An asparagine sat among the mostly greasy side chains of a β-strand, offering hydrogen bonds from both its backbone and its side chain. It belonged to a bacterial EthD family reductase, the target of a 93-residue minibinder. Every structure and outcome described here was computed, and none came from an assay.

The target sequence: SGAEPTIVLNVLYNEPSDPDAFERYYAETHLPLVDKIAGISRAVLTKGLPGPDGSKPPFYRTAQIFFADAAQMAASMGSPEGAAA

The starting binder: MEYEVLFKNEEKQKKFDEIIKKFKETGSFNLSDEDLEDQIFAKVVYALVVLLTDDDKNFIHLFPLGPGRYIVIENGKFYLVGDGFPFEIRIIN

A model of the two together, with the target as the first chain:
């Protein structure tokens, strides 16, 4: 068809046992690996904040990874670079 | 709502229904520490909230729940890919 739907992969992270270690891994290892994956059209990365009452967010971090279509996502995530991430 | 989520665990079912009812009534939801201990439960709640709030039909949302297991939102449809889920999704028409 003329307009293929955009694929959004929703990655949801629960609170890690060691947030400082997770953040170092995320920034220094994980994201550089993701940067090597061809075919990602957009990435939206979040970190949850405590509510005004100090309550924990539902997820520690989320990532929305966008691909132009299902074929592109399969190629990107099935590549050696996708598997490494 | 045209979909229901059916958990094998009755206590999880009651809690899930309460959370979704509150979301529909107030526009917000909360997960207790106990709810968050069940990572699949928490992710299913979130995915259903996305279904209920997503008005852009040009997106297909995937929510990975484990190797080869996904919740999918496609053009207003809400379904599972894979096996071994502690819940199922049914259409209510």
């Amino acid at each position: 068809s003329g307009a293929e739907p955009t694929i959004v992969l929703n990655v949801l992270y629960n609170e890690p046992s060691d947030p400082d270690a997770f953040e170092r891994y995320y920034a220094e290892t994980h994201l550089p690996l993701v940067d090597k994956i061809a075919g990602i059209s957009r990435a939206v990365l979040t970190k949850g904040l405590p509510g005004p009452d100090g309550s924990k967010p539902p997820f520690y971090r989320t990532a929305q990874i966008f691909f132009a279509d299902a074929a592109q996502m399969a190629a990107s995530m099935g590549s050696p670079e996708g598997a490494a991430a | 709502m045209e979909y229901e989520v059916l958990f094998k665990n009755e206590e999880k079912q009651k809690k899930f229904d309460e959370i979704i009812k509150k979301f529909k009534e107030t526009g917000s939801f909360n997960l207790s520490d106990e709810d968050l201990e069940d990572q699949i439960f928490a992710k299913v709640v979130y995915a259903l909230v996305v279904l209920l709030t997503d008005d852009d039909k040009n997106f297909i949302h995937l929510f990975p729940l484990g190797p080869g297991r996904y919740i999918v939102i496609e053009n207003g449809k809400f379904y599972l890919v894979g096996d071994g889920f502690p819940f199922e999704i049914r259409i209510i028409n």

That asparagine was target N10. The binder's second strand paired with the target backbone at T6, V8 and N10, while its helices and a nearby loop covered target L12, N14, P58 and F59. Each mutant was built on the template, meaning the best design so far.

The first substitution was L62F, at a binder strand leucine that touched target I7 and M73. In silico, the mutant was on a par with the template and was not kept. Phenylalanine preserved the backbone hydrogen bonds to target V8 and N10 and also reached L9, with no evident benefit.

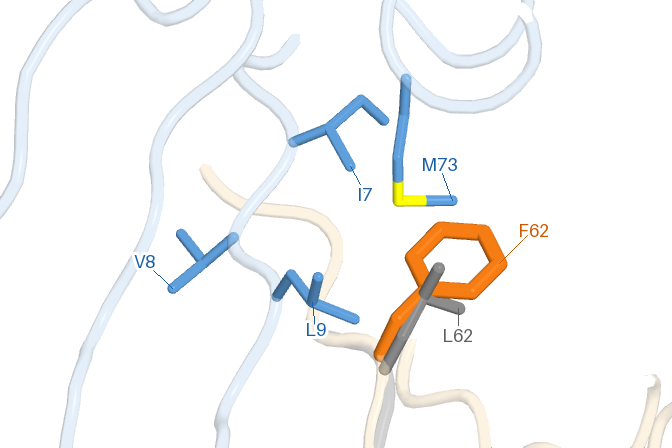
L62F beside target I7, V8, L9 and M73, with the old side chain gray, the new one orange and target residues blue. Throughout, dashed lines are the polar contacts of just the one model drawn; the text goes by what most predictions agree on, which may be fewer bonds.

Next door, F63E put an acid in place of the ring resting on target N10. It underperformed badly in silico, and no reliable pose emerged. Losing a nonpolar surface while partly burying a charge may have been the cost.

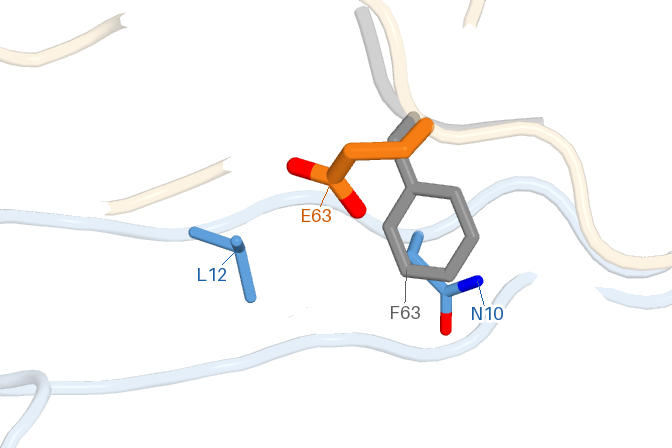
F63E with target N10 and L12.

F59Y added a hydroxyl to the binder loop phenylalanine that lay against target T6, V8 and F66. The mutant roughly matched the template and was set aside. Tyrosine touched the same residues, suggesting that either ring could serve.

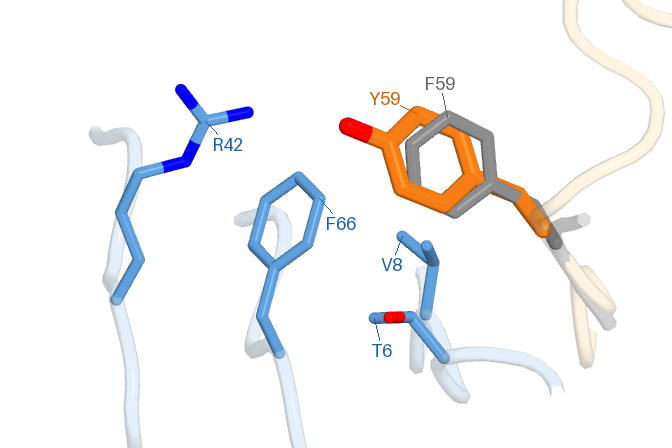
Binder F59Y with target T6, V8, R42 and F66.

F59Y then came with F63A and P64L, which altered the binder residues covering target N10 and L9, respectively. This combination underperformed, and its placement on the target was uncertain. Since F59Y alone had been neutral, suspicion fell on the strand substitutions, though neither was isolated.

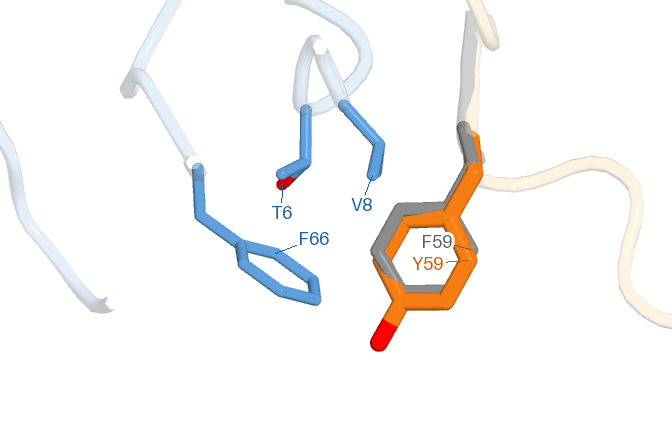
Binder F59Y in the triple mutant, with target T6, V8 and F66.

In the binder's second helix, L36R replaced a leucine that leaned on target P58. The mutant outperformed the starting design by a wide margin in silico and became the template. Arginine kept the P58 contact, lay against target K56 and made a backbone hydrogen bond with target N14. Its broader reach apparently outweighed having two positive charges close together.

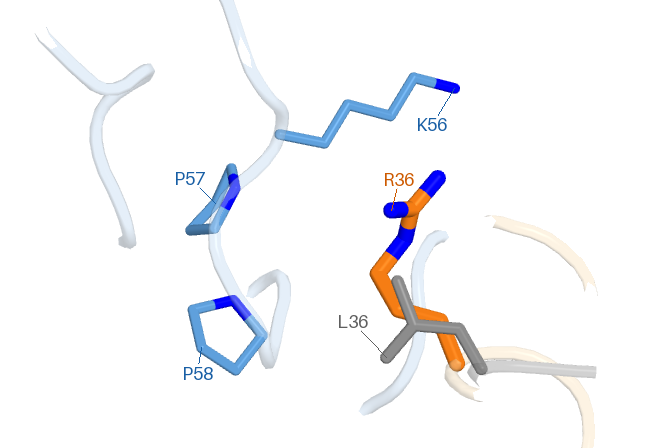
L36R with target K56, P57 and P58.

On this new background, F59Y revisited the binder ring over target T6, V8 and F66. Predicted performance hardly moved, and the template stood. Once again the hydroxyl found no new partner.

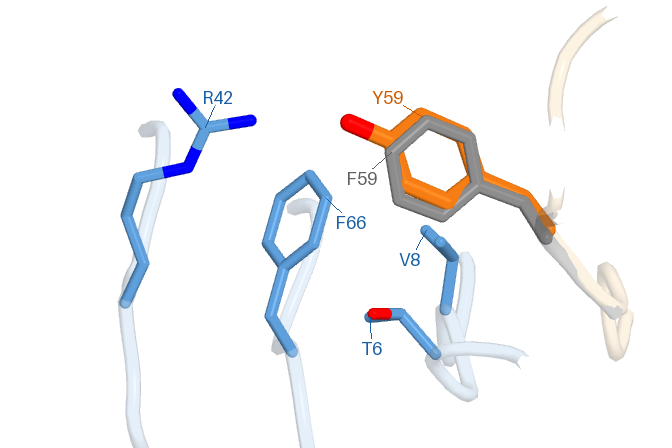
Binder F59Y near target T6, V8, R42 and F66.

F29M and P64Q changed a binder loop residue on target P58 and the strand proline on target L9. Together they underperformed the template. Methionine still reached P58, but binder L31 no longer did, and glutamine made no lasting contact. Either loss of nonpolar contact could have been responsible.

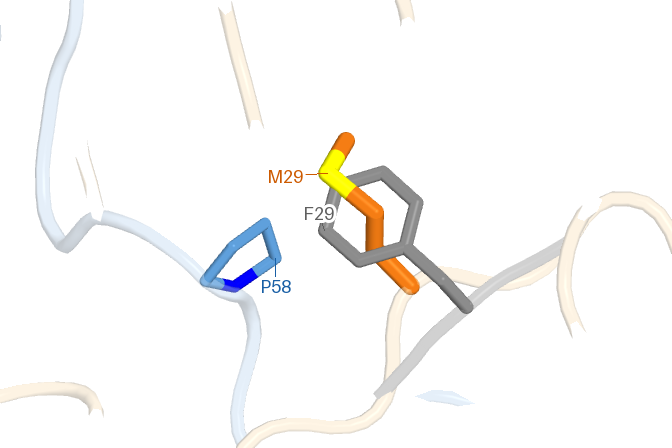
F29M with target P58.

I60L shifted a side-chain branch in the binder strand, where isoleucine touched target P5 and I7. In silico, it underperformed. Leucine retained I7 and the backbone bonds to target T6 and V8, but lost P5, and binder N58 lost its backbone bond to T6. Leucine's shape may have unsettled that end of the strand pairing.

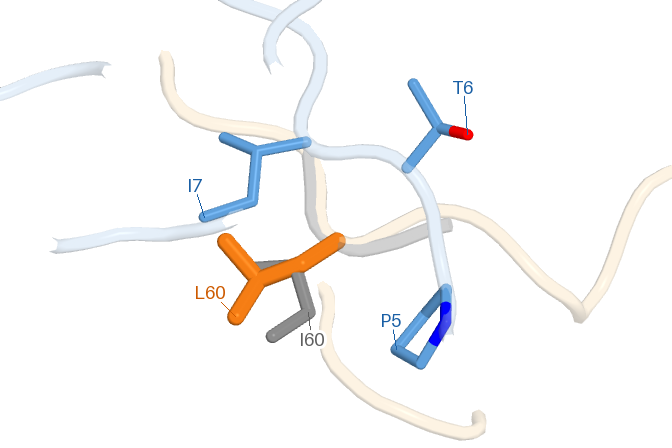
I60L with target P5, T6 and I7.

A42S and F63I altered a helix alanine facing target F59 and the ring on target N10. The pair ran about level with the template and was not retained. Both positions kept their partners, while binder Y46 gained a hydrogen bond to N10 and binder K43 left target F59. Position 63 therefore seemed able to accept a bulky nonpolar residue without a ring.

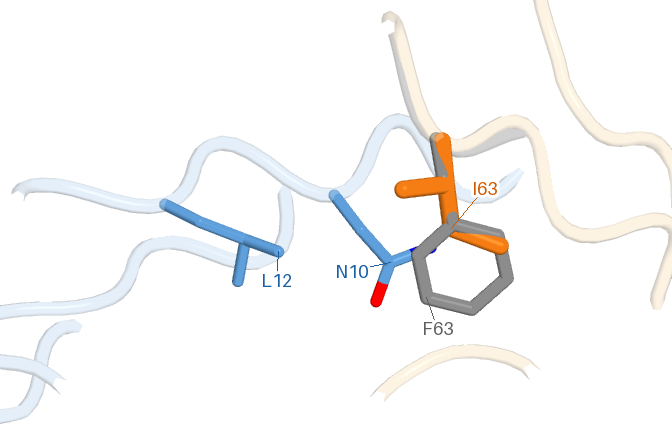
F63I with target N10 and L12.

F29Y, F59Y and L62F were combined at binder positions touching, in turn, target P58, the T6/V8/F66 patch and the I7/L9/M73 patch. The mutant outperformed the template in silico, and all three substitutions were carried forward. The old contacts survived, and binder Y59 now also touched target P5 and hydrogen-bonded to R42. That bond may have helped, but F59Y and L62F had each been neutral alone and F29Y was never isolated, so the credit belonged to the set.

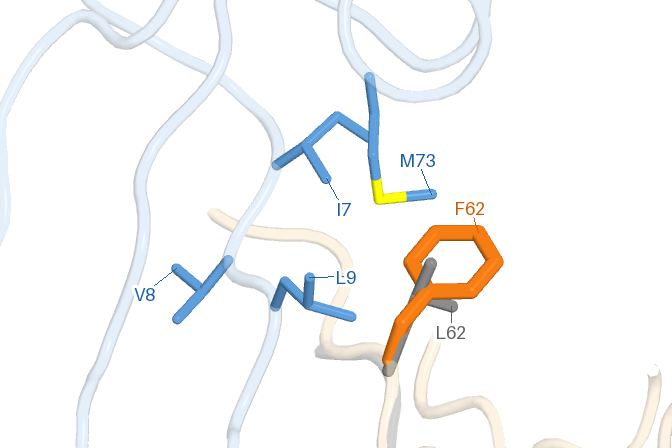
L62F in the triple mutant, with target I7, V8, L9 and M73.

F63G and P64I removed the side chain on target N10 and replaced the proline on target L9. The result underperformed severely. Isoleucine still met L9, whereas glycine only grazed N10. Lost coverage and a floppier strand were plausible causes, although P64I could have contributed.

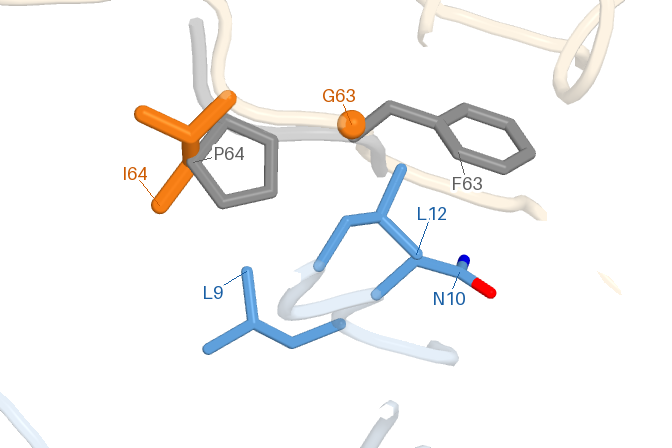
P64I and F63G with target L9, N10 and L12.

R36K kept the positive charge of the binder arginine lying against target K56 and P58. Lysine underperformed arginine in silico. It made a backbone hydrogen bond with target N14 and bonded to the backbone of P57, but no longer rested on K56 or P58. Arginine's broad, flat tip probably offered something that charge alone did not.

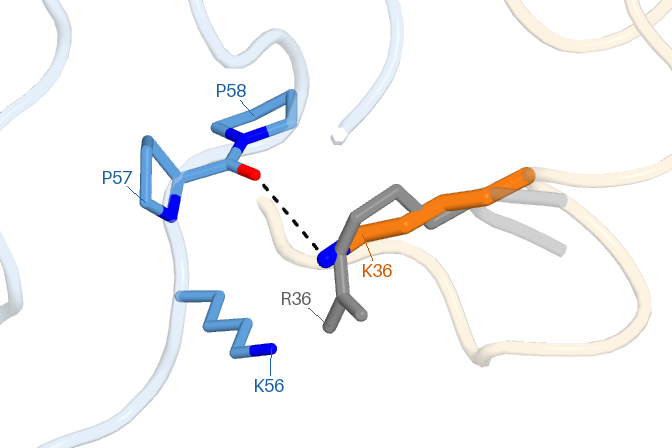
R36K with target K56, P57 and P58.

V50Y enlarged a binder helix residue with no consistent target partner, while I60A trimmed the strand side chain touching target I7. This pair outperformed the template and replaced it. Tyrosine reached target Q64 with a hydrogen bond. Alanine gave up I7 but held the backbone bonds to target T6 and V8, and binder R36 slipped off P58. The new bond may have paid for those losses, but neither substitution was tested alone.

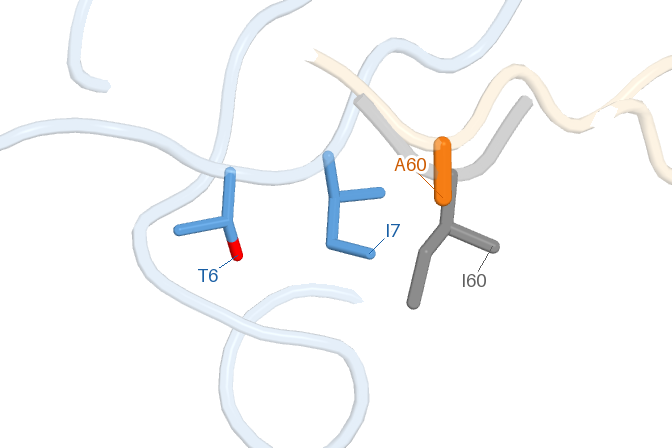
I60A with target T6 and I7.

Y29E exchanged the binder ring on target P58 for an acid. It underperformed by a long way in silico. The binder shifted, with glutamate lying against target K56 and binder F23 moving onto target P58 and F59. Binder N30, L31 and R36 lost their respective contacts with target S55, P58 and N14. Aromatic rings stack well on proline, and this one may have held the loop in place.

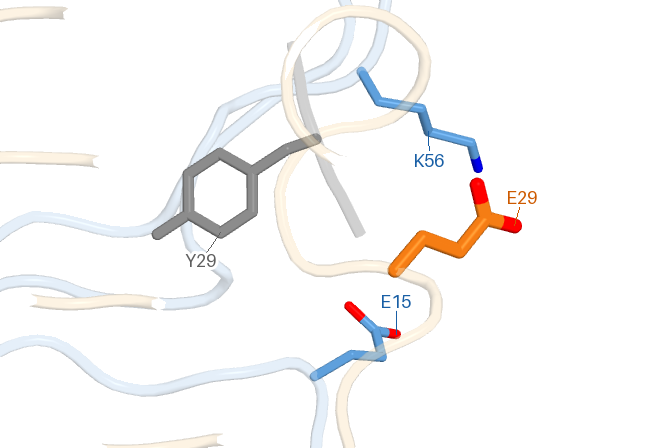
Y29E with target E15 and K56, the old binder overlaid on the new pose.

Y46M, Y59W and Y70I replaced three binder tyrosines. The first covered target L12 and F59, the second lay on target P5, T6, V8 and F66, and the third just brushed L9. The mutant heavily underperformed the template. Methionine kept its partners, tryptophan lost P5, and isoleucine had no stable contact. Binder R36 and N58 regained earlier contacts, but the bond from binder Y50 to target Q64 disappeared, a possible cause that could not be traced to one substitution.

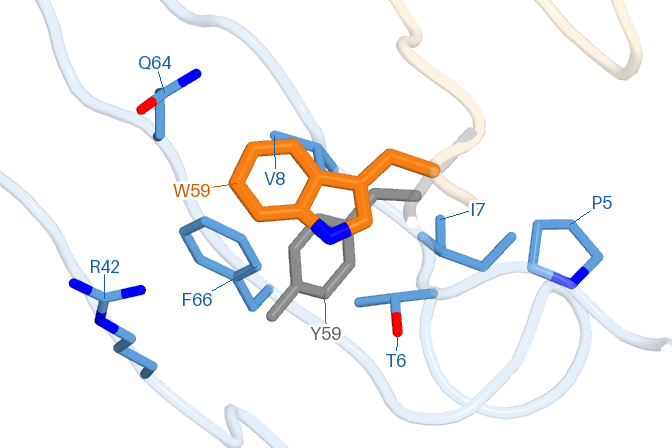
Binder Y59W with target P5, T6, I7, V8, R42, Q64 and F66.

K43W put a large ring where a binder helix lysine lay across target L12 and F59. In silico, it underperformed sharply. Tryptophan kept both partners and added target V11, but binder N30 and L31 let go of target S55 and P58, while R36 formed new bonds to that loop's backbone. The extra bulk perhaps disturbed the neighboring fit.

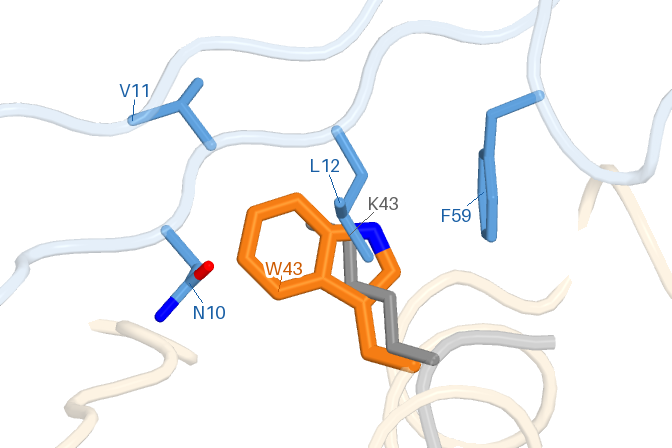
K43W with target N10, V11, L12 and F59.

R36F, A42K and P64L changed the arginine by target N14 and K56, the alanine on target F59 and the proline on target L9. The trio greatly underperformed the template. Lysine hydrogen-bonded to target N14 and the P58 backbone, and leucine paired with the N10 backbone and touched V11. Phenylalanine, however, found no steady partner, and binder Y29, N30 and Y50 lost their contacts. The new bonds apparently did not make up for the old interactions.

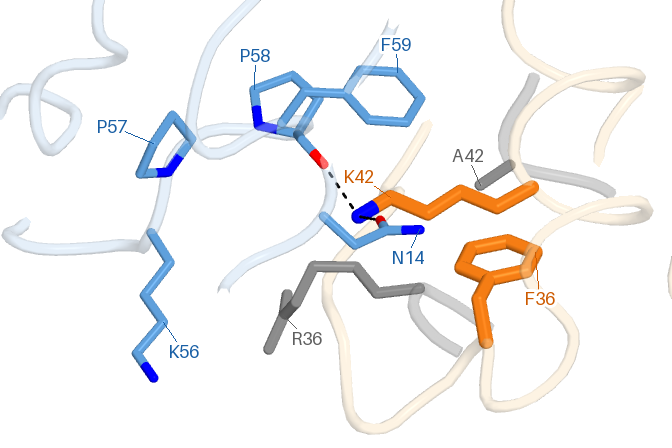
R36F and A42K with target N14, K56, P57, P58 and F59.

R36Y placed a tyrosine at that same binder position beside target N14 and K56. It came out about even in silico, so arginine stayed. Tyrosine lay on target P58 and hydrogen-bonded to its backbone. Gains at binder Y46 and Y59 accompanied losses at N30, L31 and A42, which suggested a balanced trade.

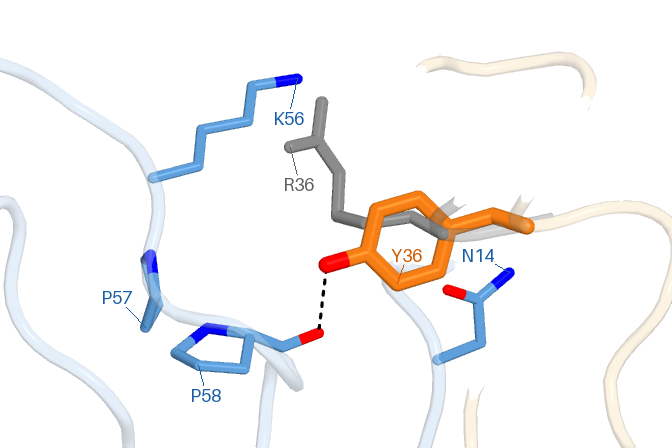
R36Y with target N14, K56, P57 and P58.

L31S, K43I and N58K replaced the binder leucine on target P58, the lysine across target L12 and F59, and an asparagine scarcely reaching target T6. The mutant underperformed by a large margin. Serine bonded to target N14 instead, isoleucine held only L12, and the new lysine had no regular partner. Despite fresh contacts from binder F63 and Y70, the hydrogen bonds to target S55 and Q64 were gone. Uncovering target P58 and F59 probably hurt, though the blame could not be divided.

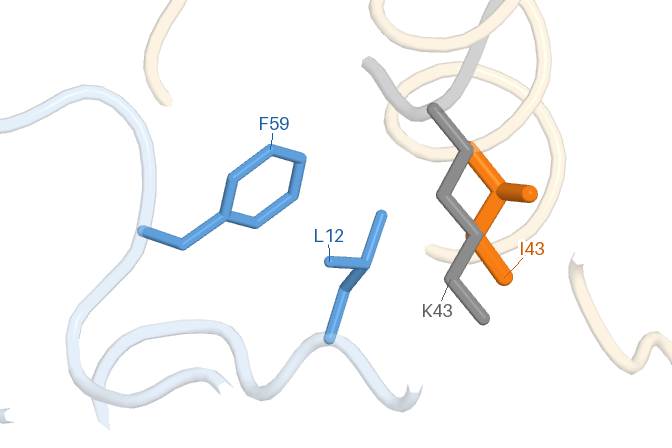
K43I with target L12 and F59.

The best design overall carried F29Y, L36R, V50Y, F59Y, I60A and L62F. It far outperformed the starting binder in silico, and its interface was predicted with confidence.

Its sequence: MEYEVLFKNEEKQKKFDEIIKKFKETGSYNLSDEDREDQIFAKVVYALVYLLTDDDKNYAHFFPLGPGRYIVIENGKFYLVGDGFPFEIRIIN

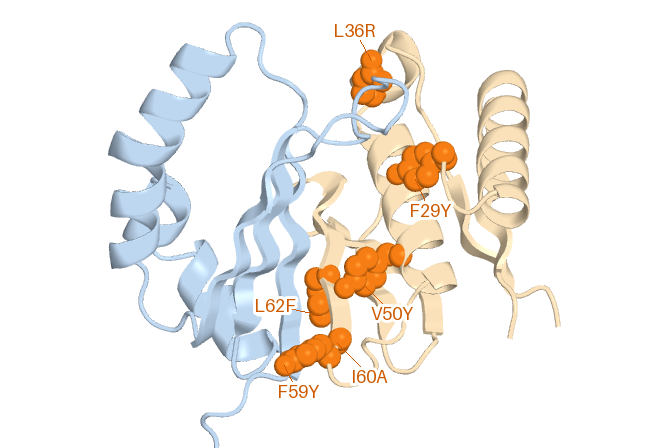
The final complex, with the target pale blue, the binder pale orange and side chains that differ from the start as orange spheres.

For this target, the predictions favored a binder strand whose positions 60 and 62 paired with the backbone of target T6, V8 and N10. Around that pairing they favored phenylalanine or tyrosine at binder 59, leucine or phenylalanine at 62 and a bulky nonpolar side chain at 63, with H61 and P64 retained. Alanine sufficed at 60, at least alongside a Y50 that reached target Q64.

Over the target's S55 to F59 loop, the predictions favored an aromatic ring at binder 29 and a large side chain with a flat, hydrogen-bonding end at 36, either arginine or tyrosine. Binder L31, A42, K43 and Y46 completed the cover over target P58, F59 and L12. The models argued against glutamate at 29 or 63, lysine at 36, tryptophan at 43 and leucine at 60, and, less directly, against very small residues at 63. New contacts generally brought no predicted gain when they displaced the existing hold on that loop.